Substitutions in a nanobody against a Mycoplasma Asp23/Gls24 family protein

The target is an Asp23/Gls24 family envelope stress response protein from Mycoplasma, or possibly one domain of it: MTEEQINELREGIVNSISTVPGLVGLVNKESQAQTLRVLTETNYGKGIDIIPTSKGVEIKIFIIASLNVRTEIVARELSSAVESYFKANNHKISKINIYIKGVK

The starting nanobody, numbered sequentially along its chain: QVQLQESGGGLVQAGGSLRLSCAASGSITSDYPWGWYRQAPGKQRELLASISSGDSTEYADSVKDRFTISRDNAKNTVYLQINSLKPEDTAVYYCNSYKPETPNYITFYWGQGTQVTVSS

The predicted pose of the binder on its target:
């Protein structure tokens, strides 16, 4: 899988999850809890890891979730949106990890 | 390595019934929370039924009188009984599970799906 293909998948993921209720925003995977900041549009890719494997693609998404929605529900809806997108583009997912770095 | 595998789909006449199965393996166990979903062509994947670790069940309003989720922990398998099938129930049916929330993240696993086709 090329770097261009991985970047296209990142953009597709961002677009697919942008309307999920309870998603405040993406965060850098390396962020510390006390310095968490929602990534700007040009840096959304820093909140998504795409790891090709022989069994399919592993996906890690790092987020801040809303206090007003159970984080389990937010994560489930993110996972469903990503699965729908990958199915439509004929990419197999092996697992999806949703890292809830903070709640606001 | 396949973590979740659906089976039991097929072609059925309207008014008929099927029992879908989802076999768990590896790090996933049937006593985790589970969900059954479906996705028709051109539509979003929708949640139909869920069962918690404590055996509490929830159903979408559109299916709650016709569908039943259950599990058999001895077989590490979760089921969806789908009754009184209608042509609009035609879709690929997916199971999913996740390891109960950990301090750091939630991991979701999805099956590959099983086709259900309901003829009029």
């Amino acid at each position: 899988m090329t770097e261009e293909q991985i970047n296209e998948l990142r953009e597709g993921i961002v677009n697919s999850i942008s309307t999920v209720p309870g998603l405040v925003g993406l965060v850098n995977k390396e962020s510390q809890a006390q310095t968490l900041r929602v990534l700007t549009e040009t840096n959304y890719g820093k909140g998504i890891d795409i790891i090709p494997t022989s069994k399919g693609v592993e996906i890690k998404i790092f987020i801040i979730a809303s206090l007003n929605v159970r984080t389990e529900i937010v994560a489930r809806e993110l996972s469903s949106a990503v699965e729908s997108y990958f199915k439509a583009n004929n990419h197999k997912i092996s697992k999806i990890n949703i890292y809830i770095k903070g709640v606001k | 390595q396949v973590q979740l595998q659906e089976s039991g789909g097929g072609l059925v006449q309207a008014g008929g019934s099927l029992r879908l199965s989802c076999a768990a393996s590896g790090s996933i166990t049937s006593d985790y929370p589970w969900g059954w979903y479906r996705q028709a062509p051109g539509k979003q994947r929708e949640l139909l039924a869920s069962i918690s670790s404590g055996d509490s069940t929830e159903y979408a309003d559109s299916v709650k009188d016709r569908f039943t989720i259950s599990r058999d922990n001895a077989k590490n398998t979760v089921y969806l009984q789908i009754n009184s099938l209608k042509p609009e129930d035609t879709a690929v049916y997916y199971c999913n599970s996740y390891k109960p929330e950990t301090p750091n993240y939630i991991t979701f696993y999805w099956g590959q799906g099983t086709q259900v086709t309901v003829s009029s």

Every structure and binding outcome here is a computed prediction, and none has been measured.

Step 1. Y105G/F108Y ranks lower than the starting design. In the binder's CDR3, Tyr105 lies against target Asn97 and Tyr99, while Phe108 nestles among Ala75, Arg76, Ser79 and Ile98, between a helix and a strand. Glycine removes one ring and tyrosine adds a hydroxyl to the other. Either could hurt, but the variant cannot be placed reliably enough to tell.

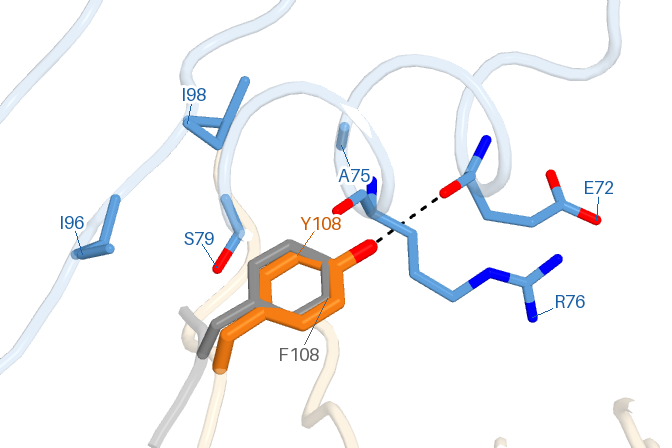
F108Y near target Ala75, Arg76, Ser79 and Ile98, with the old side chain gray, the new one orange and target residues blue. Throughout, dashed lines are the polar contacts of just the one model drawn; the text goes by what most predictions agree on, which may be fewer bonds.

Step 2. Y105H gives a much better predicted binder. Histidine still rests on target Tyr99 and now hydrogen bonds to both it and Asn97, suggesting that a compact, polar ring suits this strand. Binder Asn104 also gains a backbone hydrogen bond to target Ile100. In the framework, Gln39 and Arg45 reach target Ser84, although Arg45 loses its salt bridge to Glu83. This variant becomes the working design.

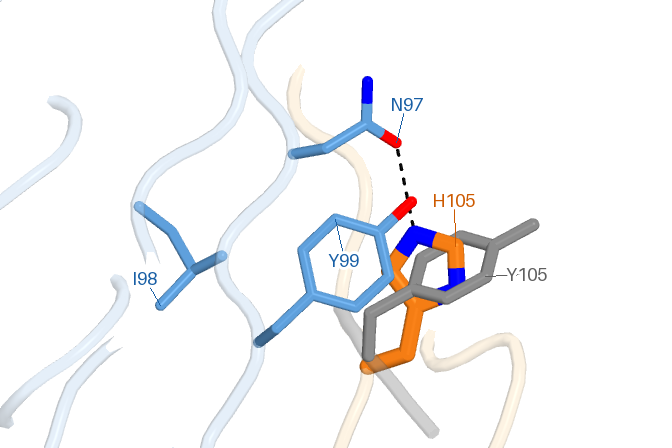
Y105H beside target Asn97, Ile98 and Tyr99.

Step 3. N104R/F108W is predicted to be severely damaging. Binder Asn104 and Phe108 pair through their backbones with target Ile100 and Ile96, respectively. Bulkier side chains might disturb that pairing, and tryptophan may overfill the phenylalanine site, but no dependable model of the complex emerges.

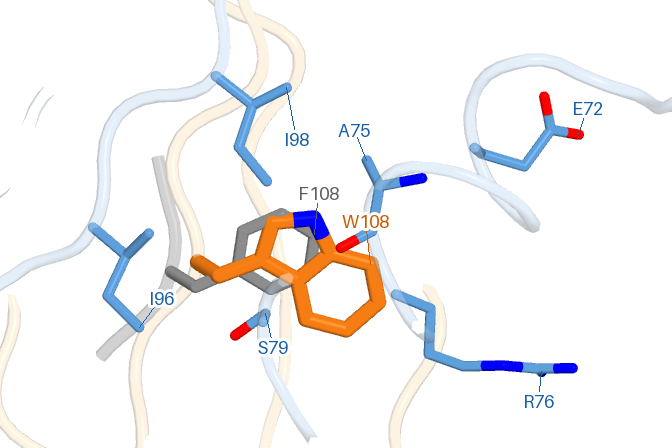
F108W among target Ala75, Arg76, Ser79 and Ile98.

Step 4. Y98H/H105Y ranks far lower than the working design. In CDR3, His98 touches and hydrogen bonds to target Glu72, as tyrosine did. Tyr105, however, only leans on target Asn97 and Tyr99, without histidine's hydrogen bonds, and contacts shift in the binder's framework. Given step 2, this reversion probably explains much of the drop, though His98 may contribute.

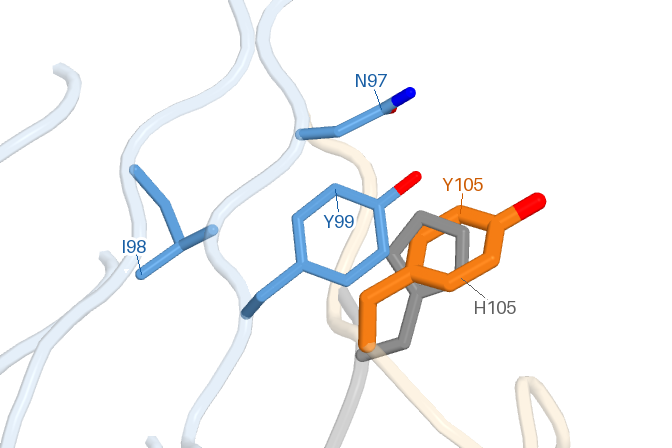
H105Y beside target Asn97, Ile98 and Tyr99.

Step 5. I106V/F108H is predicted to destabilize the complex greatly. Both binder positions keep their backbone bonds to the target strand, but the shorter Val106 no longer reaches target Glu72. His108 gains a hydrogen bond to target Ser79 while losing touch with Ala75 and Ile98. Lost nonpolar packing is a likely cause, with each substitution's share unknown.

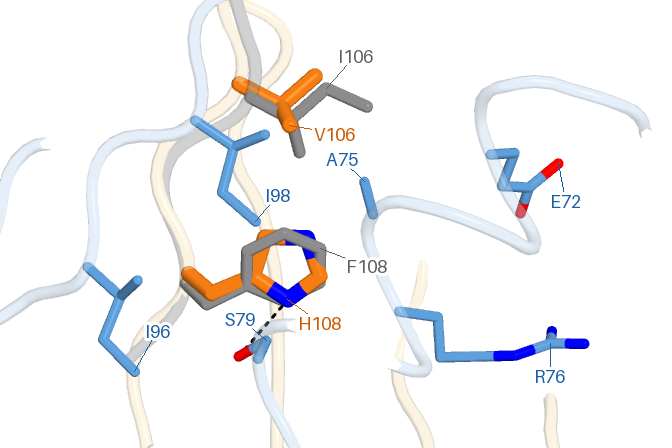
F108H and I106V with target Glu72, Ala75, Arg76, Ser79 and Ile98.

Step 6. Y98K/H105M yields a far poorer predicted binder, whose position on the target is uncertain. Both substitutions trade a ring for a flexible chain. Lysine could in principle pair with target Glu72, but methionine cannot reproduce the hydrogen bonds from binder His105 to target Asn97 and Tyr99.

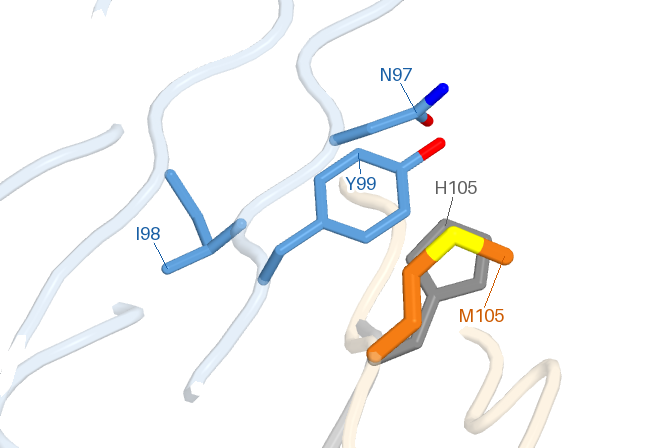
H105M beside target Asn97, Ile98 and Tyr99.

Step 7. Y109L is predicted to be deleterious. At this CDR3 position, leucine lies against target Lys95 just as tyrosine does, so the contacts do not explain the decline. A flat aromatic ring may simply cover the lysine's long carbon chain better.

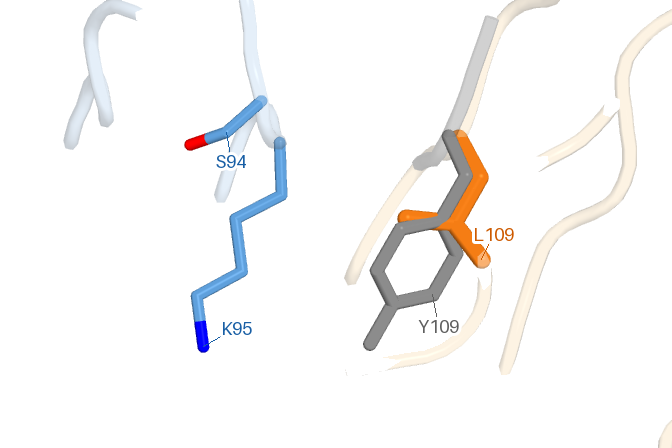
Y109L next to target Ser94 and Lys95.

Step 8. With N104L/H105Y/Y109L, the design ranks far lower and has no reliable placement. Leucine replaces the binder asparagine facing target Ile100, while the other two substitutions are each disfavored alone, as steps 2 and 7 show. Little can therefore be learned about Leu104 itself.

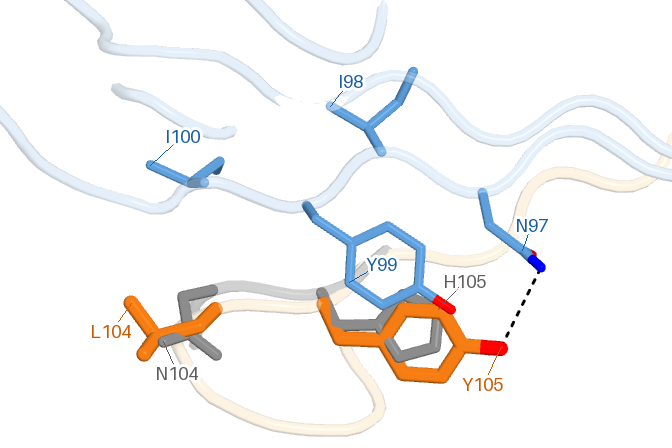
H105Y and N104L along target Asn97, Tyr99 and Ile100.

Step 9. W34N/Y98W/T107V is predicted to be advantageous. Binder Trp98 keeps the hydrogen bond to target Glu72, and its broader ring also reaches Arg76. Val107 stays against target Lys95 but gives up threonine's hydrogen bond to Asn97. Position 34, in CDR1, has no consistent target contact before or after, while binder Glu58 gains a salt bridge to target Arg70. The wider coverage by tryptophan is a plausible cause, though it is not tested alone. All three substitutions enter the working design.

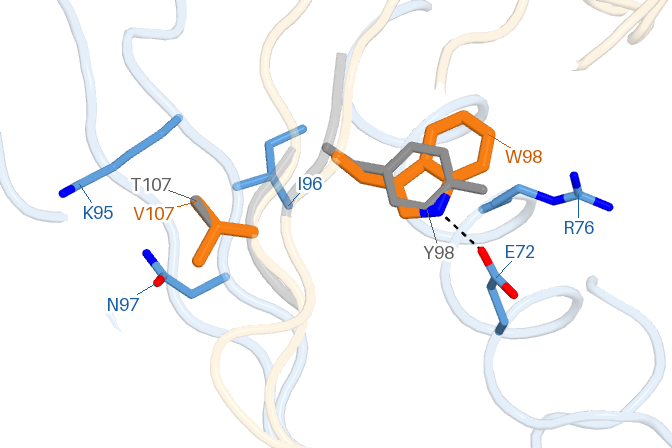
T107V and Y98W with target Glu72, Arg76, Lys95 and Asn97.

Step 10. For F108E, the prediction is strongly deleterious, and the binder finds no convincing fit. This single substitution removes the ring seated against target Ala75, Arg76, Ser79 and Ile98. Even with Arg76 nearby, a carboxylate is probably a poor replacement, because burying a charge beside nonpolar residues is costly.

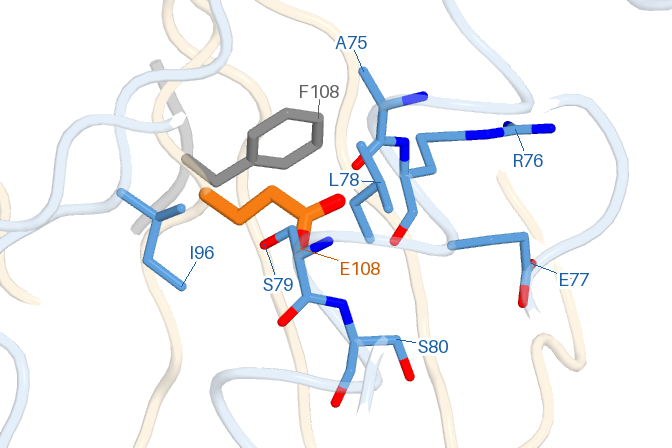
F108E overlaid on the working design's pose, near target Ala75, Arg76, Ser79 and Ile96.

Step 11. N104G ranks far lower. The binder's backbone bond to target Ile100 survives, so the contacts offer no explanation. Asparagine may help shape CDR3 in a way that the more flexible glycine cannot, which would also fit the poor results of variants carrying arginine or leucine here.

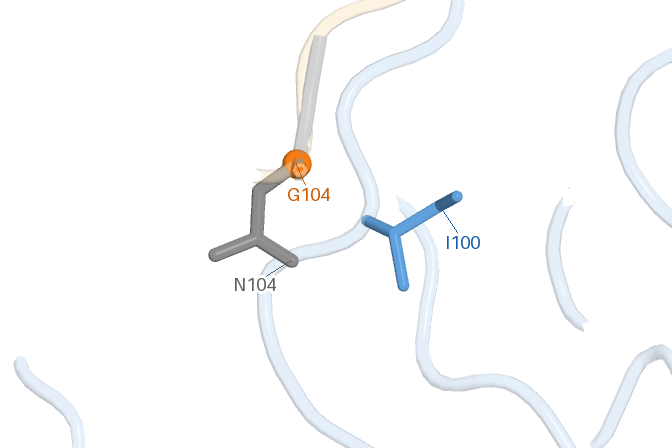
N104G opposite target Ile100.

Step 12. P33N/D55G is predicted to stabilize the complex. Binder position 33, in CDR1, only grazes target Glu72 with either side chain, and position 55, in CDR2, makes no lasting contact. The gains appear elsewhere: binder Glu58 forms a salt bridge with target Arg76, and Ile106 settles against target Ala75 and Ile100. The effect may be indirect, through a change in how the loops sit. The working design takes on both substitutions.

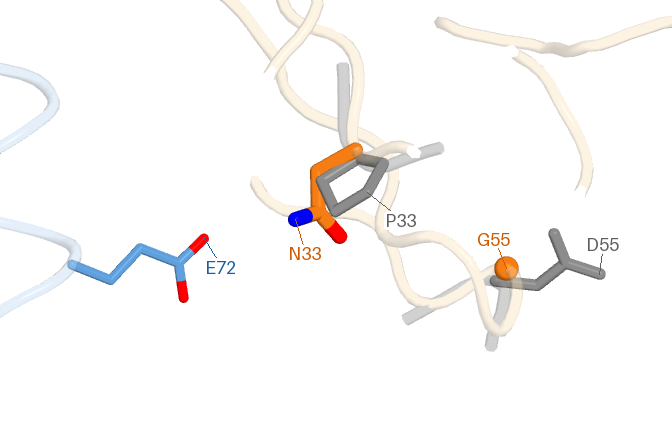
P33N and D55G, shown with target Glu72.

Step 13. N33S/V107T is predicted to be neutral. Binder Ser33 remains at the fringe of target Glu72. Thr107 keeps the contact with target Lys95 and restores the hydrogen bond to Asn97, while Ile106 slips away from target Ile100. The restored bond brings no evident net benefit, and the working design keeps Asn33 and Val107.

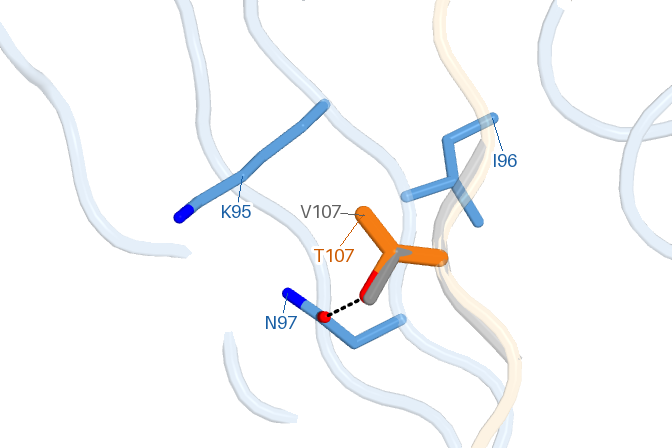
V107T beside target Lys95, Ile96 and Asn97.

Step 14. V107E/Y109N makes a poorer predicted binder. Binder Glu107 touches target Asn97 and forms a salt bridge with Lys95, but Asn109 only brushes target Ser94 and Lys95. In line with step 7, losing the tyrosine may outweigh the new ion pair, although glutamate could carry its own cost.

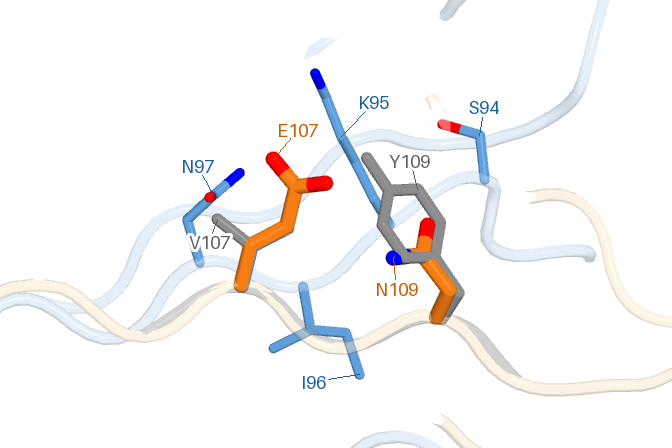
V107E and Y109N around target Ser94, Lys95 and Asn97.

Step 15. N104R/V107A/Y109N is predicted to be highly damaging, leaving the binding arrangement unresolved. It shrinks both CDR3 side chains that flank target Lys95 and replaces the asparagine opposite Ile100. Any of these could contribute, and steps 7 and 11 already show that positions 109 and 104 are sensitive.

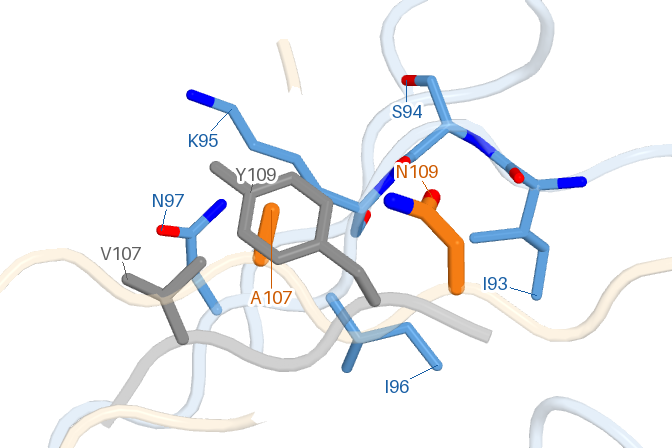
V107A and Y109N overlaid on the working design's pose, near target Ser94, Lys95 and Asn97.

Step 16. F108A/Y109D ranks far below the working design and gives no trustworthy complex. Alanine would leave the space beside target Ala75 and Ile98 largely empty. Aspartate offers target Lys95 an opposite charge but little surface to rest on. Losing these adjacent CDR3 rings likely undermines the loop's fit.

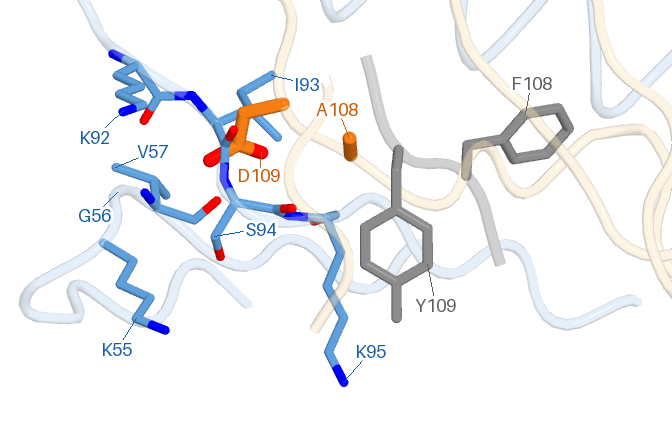
F108A and Y109D overlaid on the working design's pose, near target Lys55, Ser94 and Lys95.

The best design overall comes from step 12 and carries P33N/W34N/D55G/Y98W/Y105H/T107V. It ranks far higher than the start, and its interface is predicted with confidence.

Its sequence is: QVQLQESGGGLVQAGGSLRLSCAASGSITSDYNNGWYRQAPGKQRELLASISSGGSTEYADSVKDRFTISRDNAKNTVYLQINSLKPEDTAVYYCNSWKPETPNHIVFYWGQGTQVTVSS

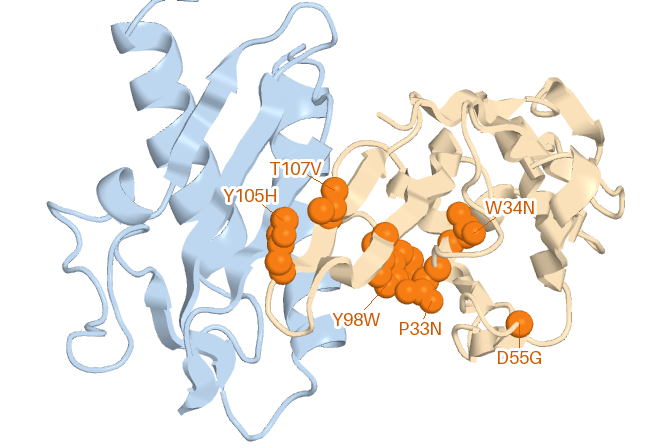
The final complex, with the target pale blue, the binder pale orange and side chains that differ from the start as orange spheres.

Against this target, the predictions favor a CDR3 that runs alongside the target strand, with the backbones of binder Asn104, Ile106 and Phe108 bonded to Ile100, Ile98 and Ile96. Phenylalanine at 108 and isoleucine at 106 supply nonpolar packing between that strand and the neighboring helix. Histidine at 105, the clearest single gain, offers a small polar ring to target Asn97 and Tyr99. Asparagine is preferred at 104 and tyrosine at 109, while 107 appears to accept valine or threonine.

On the helix side, the favored design places a large hydrogen-bonding ring, Trp98, against target Glu72 and Arg76, with binder Glu58 pairing with that arginine. Framework Trp110 covers target Ser79, Ser80 and Glu83, though it is never varied.

The predictions argue against replacing binder Phe108, His105, Asn104 or Tyr109. They also discourage trading close packing for an extra hydrogen bond or salt bridge, since variants that make this exchange rank lower.